Student: The target is a DUF1508 domain-containing protein from Micromonosporaceae: MTRVLPSPTELQWAFDEANKEAVGVAPGWFRAWPTAGEKWSVVNVRGATQIIVNHSREDDRHPNSWTVRALFGSHAVELRVGPYDTKEEATLVAQAVLSVAYAEIPR

The starting binder is a nanobody, with both chains numbered sequentially: QVQLQESGGGLVQAGGSLRLSCAASGRTSSTFYMGWFRKAPGKEREFVAAINLEYGSTYYADSVKGRFAFSRDNAKNTVYLQMNSLKPEDTAVYYCVAIDEFYSSDSEVRLEPYWGQGTQVTVSS

In silico complex, binder last:
């Protein structure tokens, strides 16, 4: 079974999407949607146990779309990347987020 | 769960070569990224090299460009780091990292990083 490989244009788009929300002071910091009572949030995805791409629920912040979240233990934080129309788009951006965070790939 | 086994570290004279291996086992292959970091005494862990397994694209820290080369064996879920022209400054514990992707349902994909235990590389003058 073979994955469909993204085109070079799709890959560059995904890195651009990740980099829009990266905070440049240290590797791994990304903007996230705020928790209750806060306007802005930043999390370090190197501290996340997983990155989760899932289809949102009707009562979520961005219904009927694909979002990218960082899981810290049992607590998930939605990253500001996205939302996206397709699983494939969101997954490609999630891969780019981790690649930027872990490989220090140039922006 | 993915497990990583590094090998190929050791003691070598400056100017010499080593080849590190990192073999991934466990869950059936869905790893899209493998990379190497290193930690030397008194220094922070630093990025060395990575490969995007979907494209075959490789990335290198400036300090190792032209000296280190990534390769892989898809049949064995193994990546290699060929380290040439080694310098004493390359002395460190080298850690492999892999990022796995799995589909937990039709509506959810999870990406999870895994680290190896490390292999010591010592370059003597």
């Amino acid at each position: 079974m073979t994955r469909v490989l993204p085109s070079p244009t799709e890959l560059q788009w995904a890195f651009d999407e990740a980099n829009k929300e990266a905070v440049g002071v240290a590797p791994g910091w990304f903007r996230a949607w705020p928790t209750a009572g806060e306007k802005w949030s930043v999390v370090n995805v190197r501290g996340a146990t997983q990155i989760i791409v899932n289809h949102s629920r009707e009562d979520d912040r961005h219904p009927n779309s694909w979002t990218v979240r960082a899981l810290f233990g049992s607590h998930a934080v939605e990253l500001r990347v996205g939302p996206y129309d397709t699983k494939e788009e969101a997954t490609l951006v999630a891969q780019a987020v981790l690649s930027v965070a872990y490989a220090e790939i140039p922006r | 769960q993915v497990q990583l086994q590094e090998s190929g570290g050791g003691l070598v004279q400056a100017g010499g070569s080593l080849r590190l291996s990192c073999a991934a086992s466990g869950r059936t292959s869905s790893t899209f990224y493998m990379g190497w970091f290193r930690k030397a005494p008194g220094k922070e862990r630093e990025f060395v090299a990575a490969i995007n397994l979907e494209y075959g694209s490789t990335y290198y820290a400036d300090s190792v460009k032209g000296r280190f080369a990534f390769s892989r064996d898809n049949a064995k879920n193994t990546v290699y780091l060929q380290m040439n022209s080694l310098k004493p400054e390359d002395t460190a514990v080298y850690y492999c990292v892999a990022i796995d992707e799995f589909y937990s349902s039709d509506s959810e994909v999870r990406l999870e990083p895994y680290w190896g235990q490390g292999t010591q590389v010592t370059v003597s003058s």

Where does it sit?

Tutor: Its CDR3 loop pairs with the target's Gln50 to His55 strand and lies against helical residues from Lys87 to Tyr102. CDR2 reaches the target's N-terminal region around Arg3. The structures are models, so every effect on binding is a prediction.

Student: In CDR3, Arg110 hydrogen-bonds to target Gln50 and touches Ile52, while Glu112 rests on Gln50. Is R110Y+E112R predicted to improve on the start?

Tutor: No, it is a step backward. Tyr110 touches the same residues and Arg112 takes over the hydrogen bond, but binder Glu108 loses target Ile52. Moving the arginine may disturb packing along the strand.

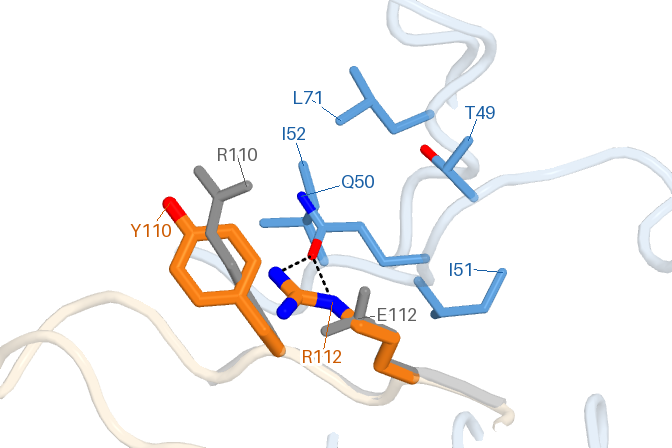
R110Y+E112R near target Gln50 and Ile52, with old side chains gray, new ones orange and target residues blue. Here and below, any dashes link polar atoms that lie close in one sampled model; only those that persist from model to model count as bonds in the text.

Student: Ala50 in CDR2 grazes target Ala103, and Ile99 in CDR3 lies against target Leu98 and Tyr102. Is A50I+I99Y likely to hurt binding?

Tutor: Yes, probably severely. No reliable pose emerges. Both side chains grow, so crowding is plausible.

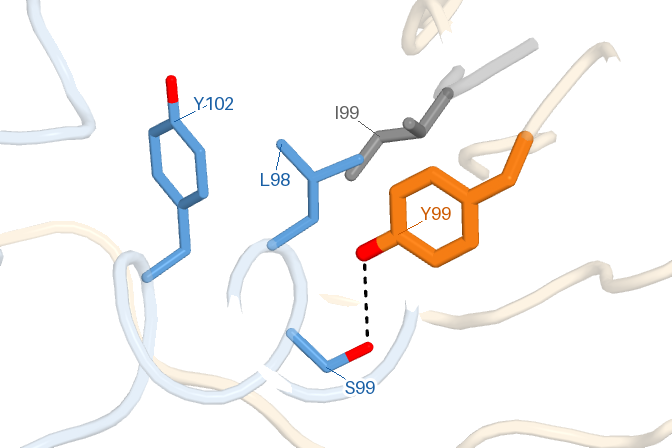
I99Y beside target Leu98, Ser99 and Tyr102.

Student: Tyr33 in CDR1 touches target Ala103. Glu101 in CDR3 forms a salt bridge with target Arg3 and a hydrogen bond with Gln95. Does Y33I+E101D gain or lose affinity?

Tutor: It loses a great deal of predicted affinity. Asp101 keeps both interactions, but Ile33 touches target Ser99 instead, and binder Glu54 loses its bond to Gln95. The missing ring or the shorter acid could be responsible.

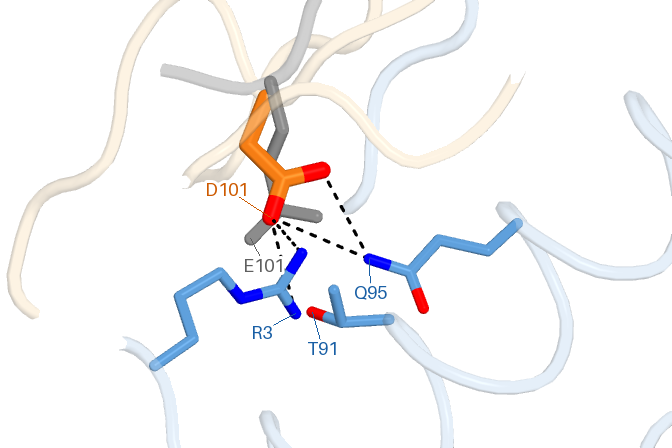
E101D with target Arg3, Thr91 and Gln95.

Student: Tyr59 in CDR2 rests on target Ile105. Val109 in CDR3 pairs its backbone with target Val53 and touches Lys87. Is Y59V+V109F a predicted improvement?

Tutor: No, it is far worse, and the model cannot place it with confidence. Phenylalanine may be too large between strand and helix, or valine too short to reach Ile105.

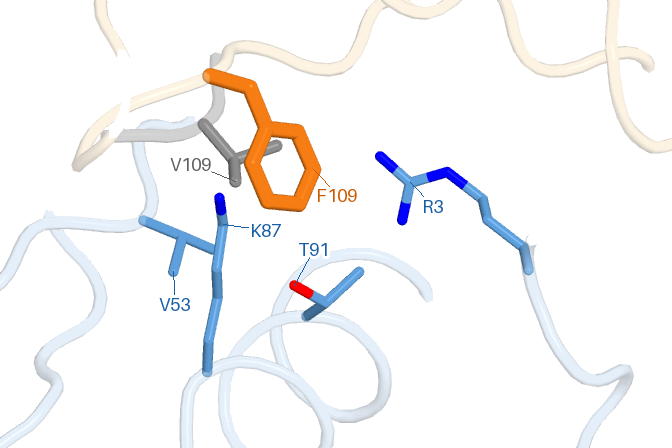
V109F among target Val53, Lys87 and Thr91.

Student: Would Y59F+I99Y, at the positions touching target Ile105, Leu98 and Tyr102, weaken the interaction?

Tutor: Yes, greatly, by prediction. The binder shifts: Tyr99 keeps only Leu98, Phe59 just brushes target Ser99, and contacts elsewhere disappear. Tyr99 recurs from another poor design, which makes its bulk a suspect.

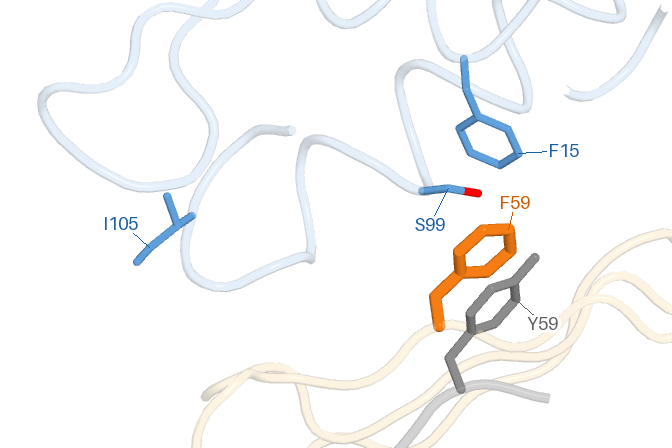
Y59F with target Phe15, Ser99 and Ile105.

Student: I99F+R110N replaces the isoleucine on target Leu98 and Tyr102 and the arginine on Gln50 and Ile52. Does affinity rise or fall?

Tutor: It is predicted to fall sharply, with no dependable pose. Every design with a ring at 99 has fared badly, suggesting limited room, though asparagine also gives up arginine's reach.

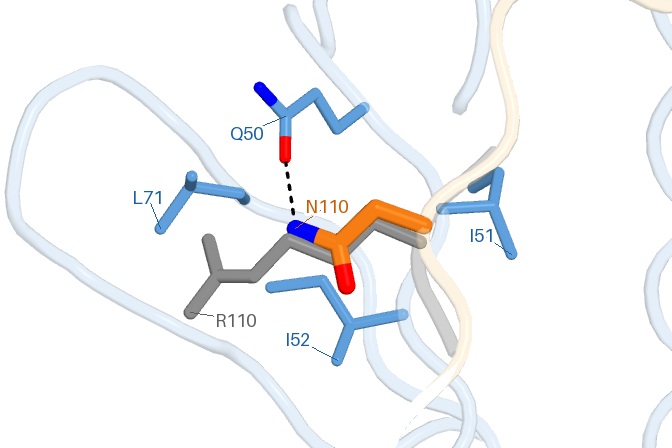
R110N near target Gln50 and Ile52.

Student: In CDR3, Tyr103 leans on target Lys87, and the backbone of Asp106 hydrogen-bonds to it. Does Y103E+D106S improve on the start?

Tutor: Yes, the predictions make it the best design so far, and both changes carry forward. Glu103 forms a salt bridge with Lys87, while Ser106 only skims target Trp66 and Lys87. Pairing opposite charges is the likely benefit.

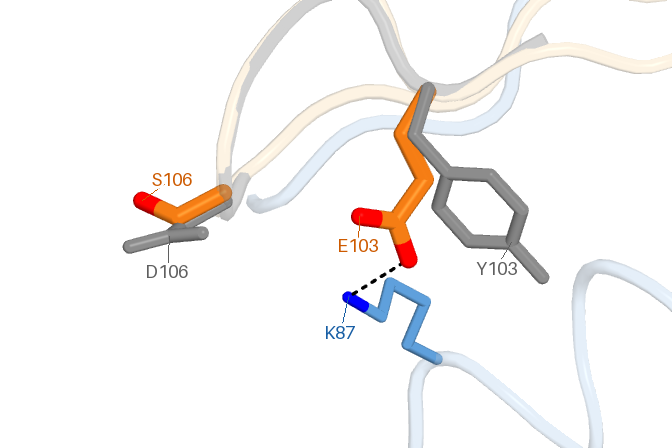
Y103E+D106S beside target Lys87.

Student: Glu54 in CDR2 has a salt bridge with target Arg3, and Ser106 makes only those light contacts. Is E54M+S106T likely to hurt?

Tutor: No, binding probably stays about the same, so neither change is kept. Met54 meets target Leu5 and Pro6, Thr106 regains the backbone bond to Lys87, and binder Val97 reaches target Tyr102. These gains may offset the lost salt bridge.

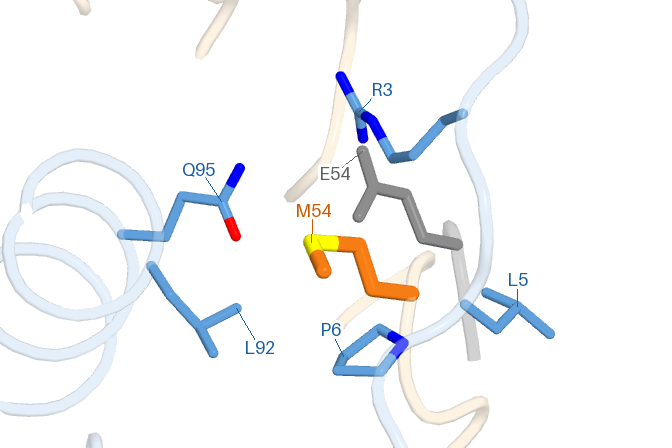
E54M with target Arg3, Leu5 and Pro6.

Student: E54D+D100S shortens that Arg3 partner and replaces a CDR3 aspartate with no steady target contact. Is affinity gained or lost?

Tutor: Gained, in the prediction, and both changes join the best design so far. Asp54 touches target Leu5, and binder Ser106 bonds to Lys87 through its backbone. Ser100 has no steady contact either, so the contacts don't clearly explain the gain.

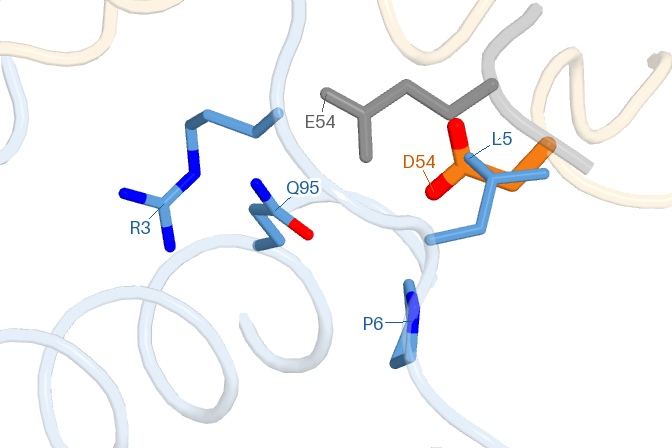
E54D with target Arg3, Leu5 and Gln95.

Student: Tyr55 in CDR2 bonds to the backbone of target Pro6 and touches Leu11. Leu111 in CDR3 pairs with target Ile51 and nestles against Ala94, Gln95 and Leu98. Does Y55F+L111F beat the best design so far?

Tutor: No, they are predicted to be roughly equal, so it is set aside. Phe111 keeps leucine's contacts, and Phe55 loses the hydrogen bond but adds target Leu92. The pocket around 111 apparently accepts a larger hydrophobic group.

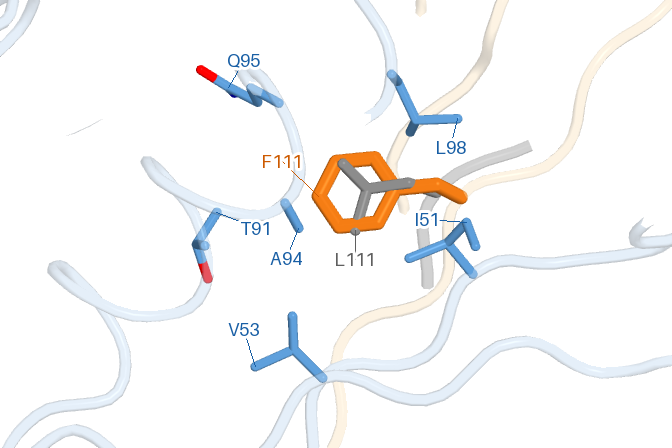
L111F among target Ile51, Ala94, Gln95 and Leu98.

Student: Y55T+E108Q alters that tyrosine on target Pro6 and Leu11, plus a CDR3 glutamate lying on target Ile52 and Asn54. Is that likely to hurt?

Tutor: Yes, it likely does. Gln108 adds a hydrogen bond to Asn54, but Thr55 keeps only Leu11, and binder Tyr33 loses its hold on target Tyr102. Those losses may outweigh the new bond.

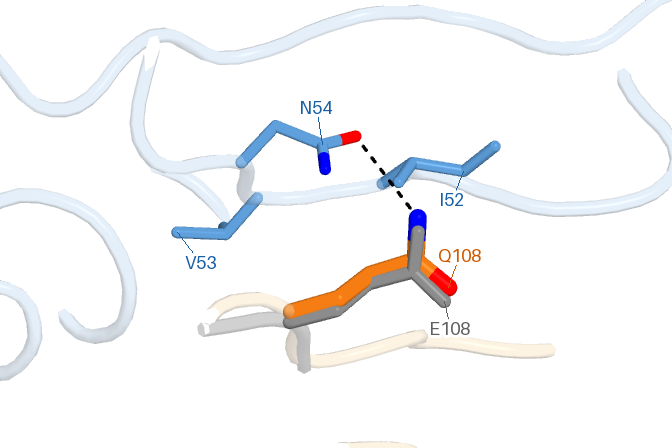
E108Q beside target Ile52 and Asn54.

Student: Ser107 in CDR3 pairs its backbone with target His55, and Leu111 fills the pocket by target Ile51 and Leu98. Which way does S107G+L111N move affinity?

Tutor: Far downward, by prediction, leaving no trustworthy pose. Asparagine puts a polar group in a largely hydrophobic pocket, and glycine may loosen the strand pairing.

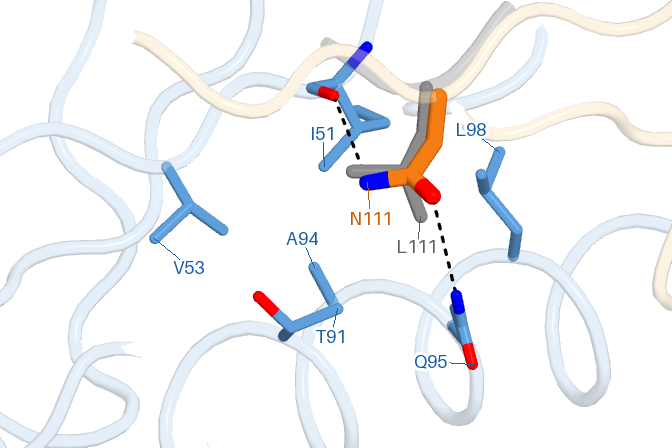
L111N among target Ile51, Ala94 and Leu98.

Student: Glu101 pairs with target Arg3 and Gln95, and Glu112 now hydrogen-bonds to target Gln50. Is E101L+E112A an improvement?

Tutor: Yes, a predicted improvement, and both changes enter the best design so far. Leu101 lies against Arg3 and Gln95, while Ala112 scarcely reaches target Thr49 and Gln50. Leucine may suit the nonpolar stems of those long side chains, and dropping two acids may lower the cost of shedding water.

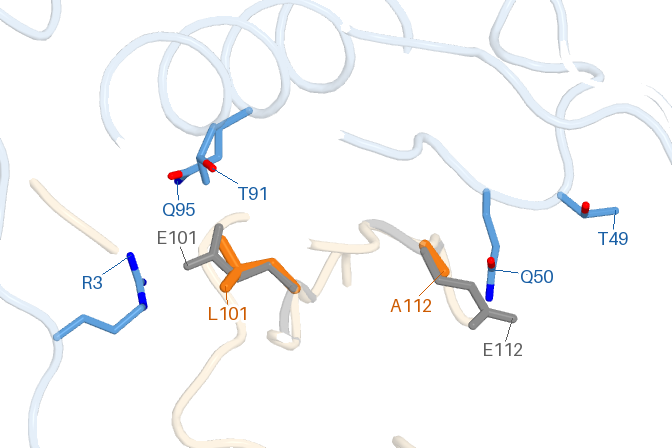
E101L+E112A with target Arg3, Gln50 and Gln95.

Student: Phe32 in CDR1 covers target Gln95 and Leu98, and Ser106 bonds to target Lys87. Would F32W+S106A do harm?

Tutor: No, predicted binding holds about level, and the changes are not kept. Both residues retain those contacts. The larger ring finds no new partner, and a backbone bond needs no serine hydroxyl.

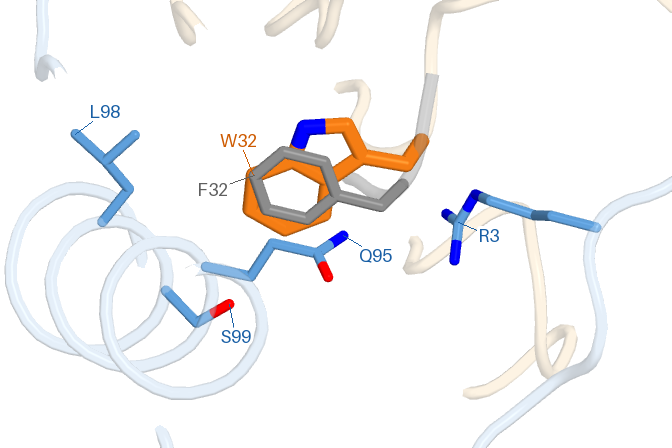
F32W beside target Gln95 and Leu98.

Student: Ser30 in CDR1 brushes target Arg3, and Tyr55 rests on target Leu11. Does S30N+Y55K gain or lose affinity?

Tutor: Neither; predicted affinity is conserved, so the best design so far stands. Asn30 grazes target Met1 and Arg3, while Lys55 touches Leu11 and Phe15. Lysine's long carbon chain may substitute for the ring in a way threonine cannot.

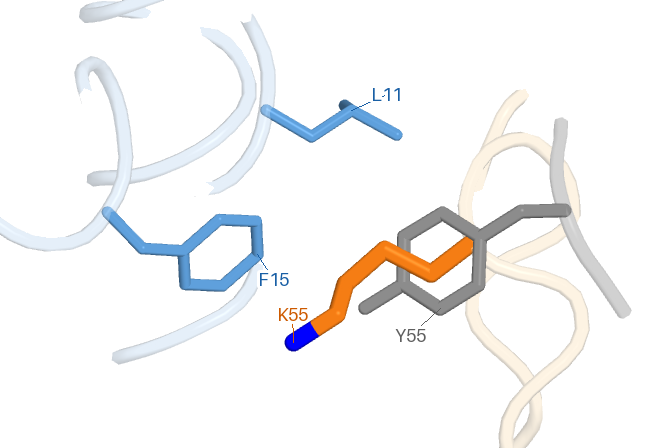
Y55K beside target Leu11 and Phe15.

Student: Ser107 pairs with target His55, and Pro113 in CDR3 sits against target Tyr102. Does S107D+P113E improve matters?

Tutor: No, it is a large predicted step backward. Asp107 keeps the pairing and Glu113 hydrogen-bonds to Tyr102, but binder Tyr33 loses Tyr102 and framework Phe37 loses target Arg46. Proline may have held the loop in shape, though Asp107 could also contribute.

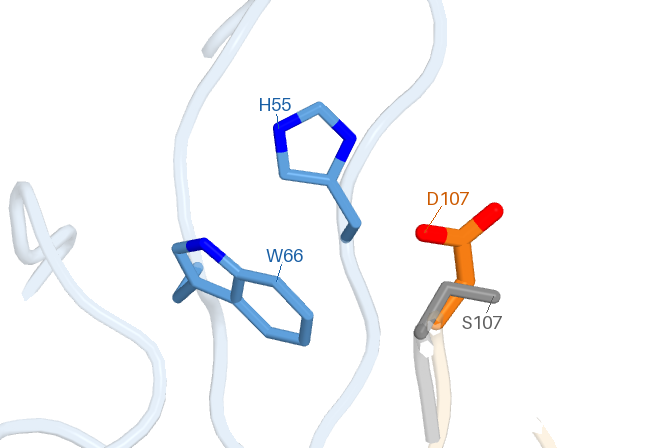
S107D near target His55 and Trp66.

Student: Which design is best overall?

Tutor: The one carrying E54D+D100S+E101L+Y103E+D106S+E112A, predicted to be far better than the start, with a confidently modeled interface: QVQLQESGGGLVQAGGSLRLSCAASGRTSSTFYMGWFRKAPGKEREFVAAINLDYGSTYYADSVKGRFAFSRDNAKNTVYLQMNSLKPEDTAVYYCVAISLFESSSSEVRLAPYWGQGTQVTVSS

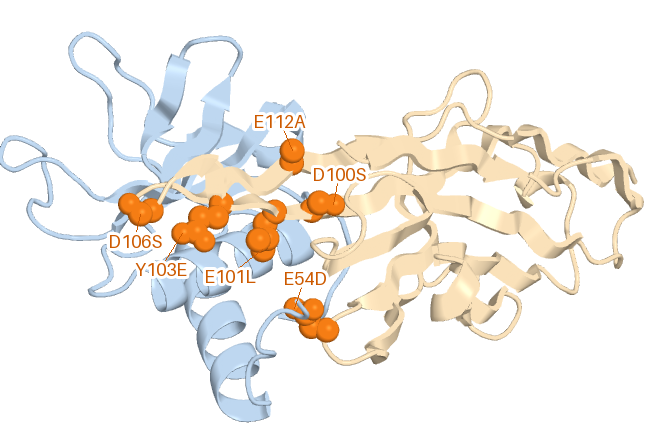
The final complex, with the target pale blue, the binder pale orange and side chains that differ from the start as orange spheres.

Student: What does this target want from a binder?

Tutor: The predictions favor a CDR3 whose residues 107, 109 and 111 pair backbones with target His55, Val53 and Ile51, with Arg110 reaching Gln50 and a hydrophobic leucine or phenylalanine at 111. They favor nonpolar cover for target Leu98 and Tyr102 from binder Phe32, Tyr33, Phe37, Ile99, Pro113 and Trp115.

At the edges, they favor binder Glu103 facing target Lys87, leucine at 101, and Asp54, which in the final model bonds to target Arg3 and Gln95. Positions 106 and 112 suit small residues, and 55 a long or aromatic one.

They disfavor rings at 99 or 109, a polar residue at 111, and replacing Tyr33, Tyr59, Ser107, Arg110 or Pro113. Since changes always came in pairs, each single-position preference remains an inference.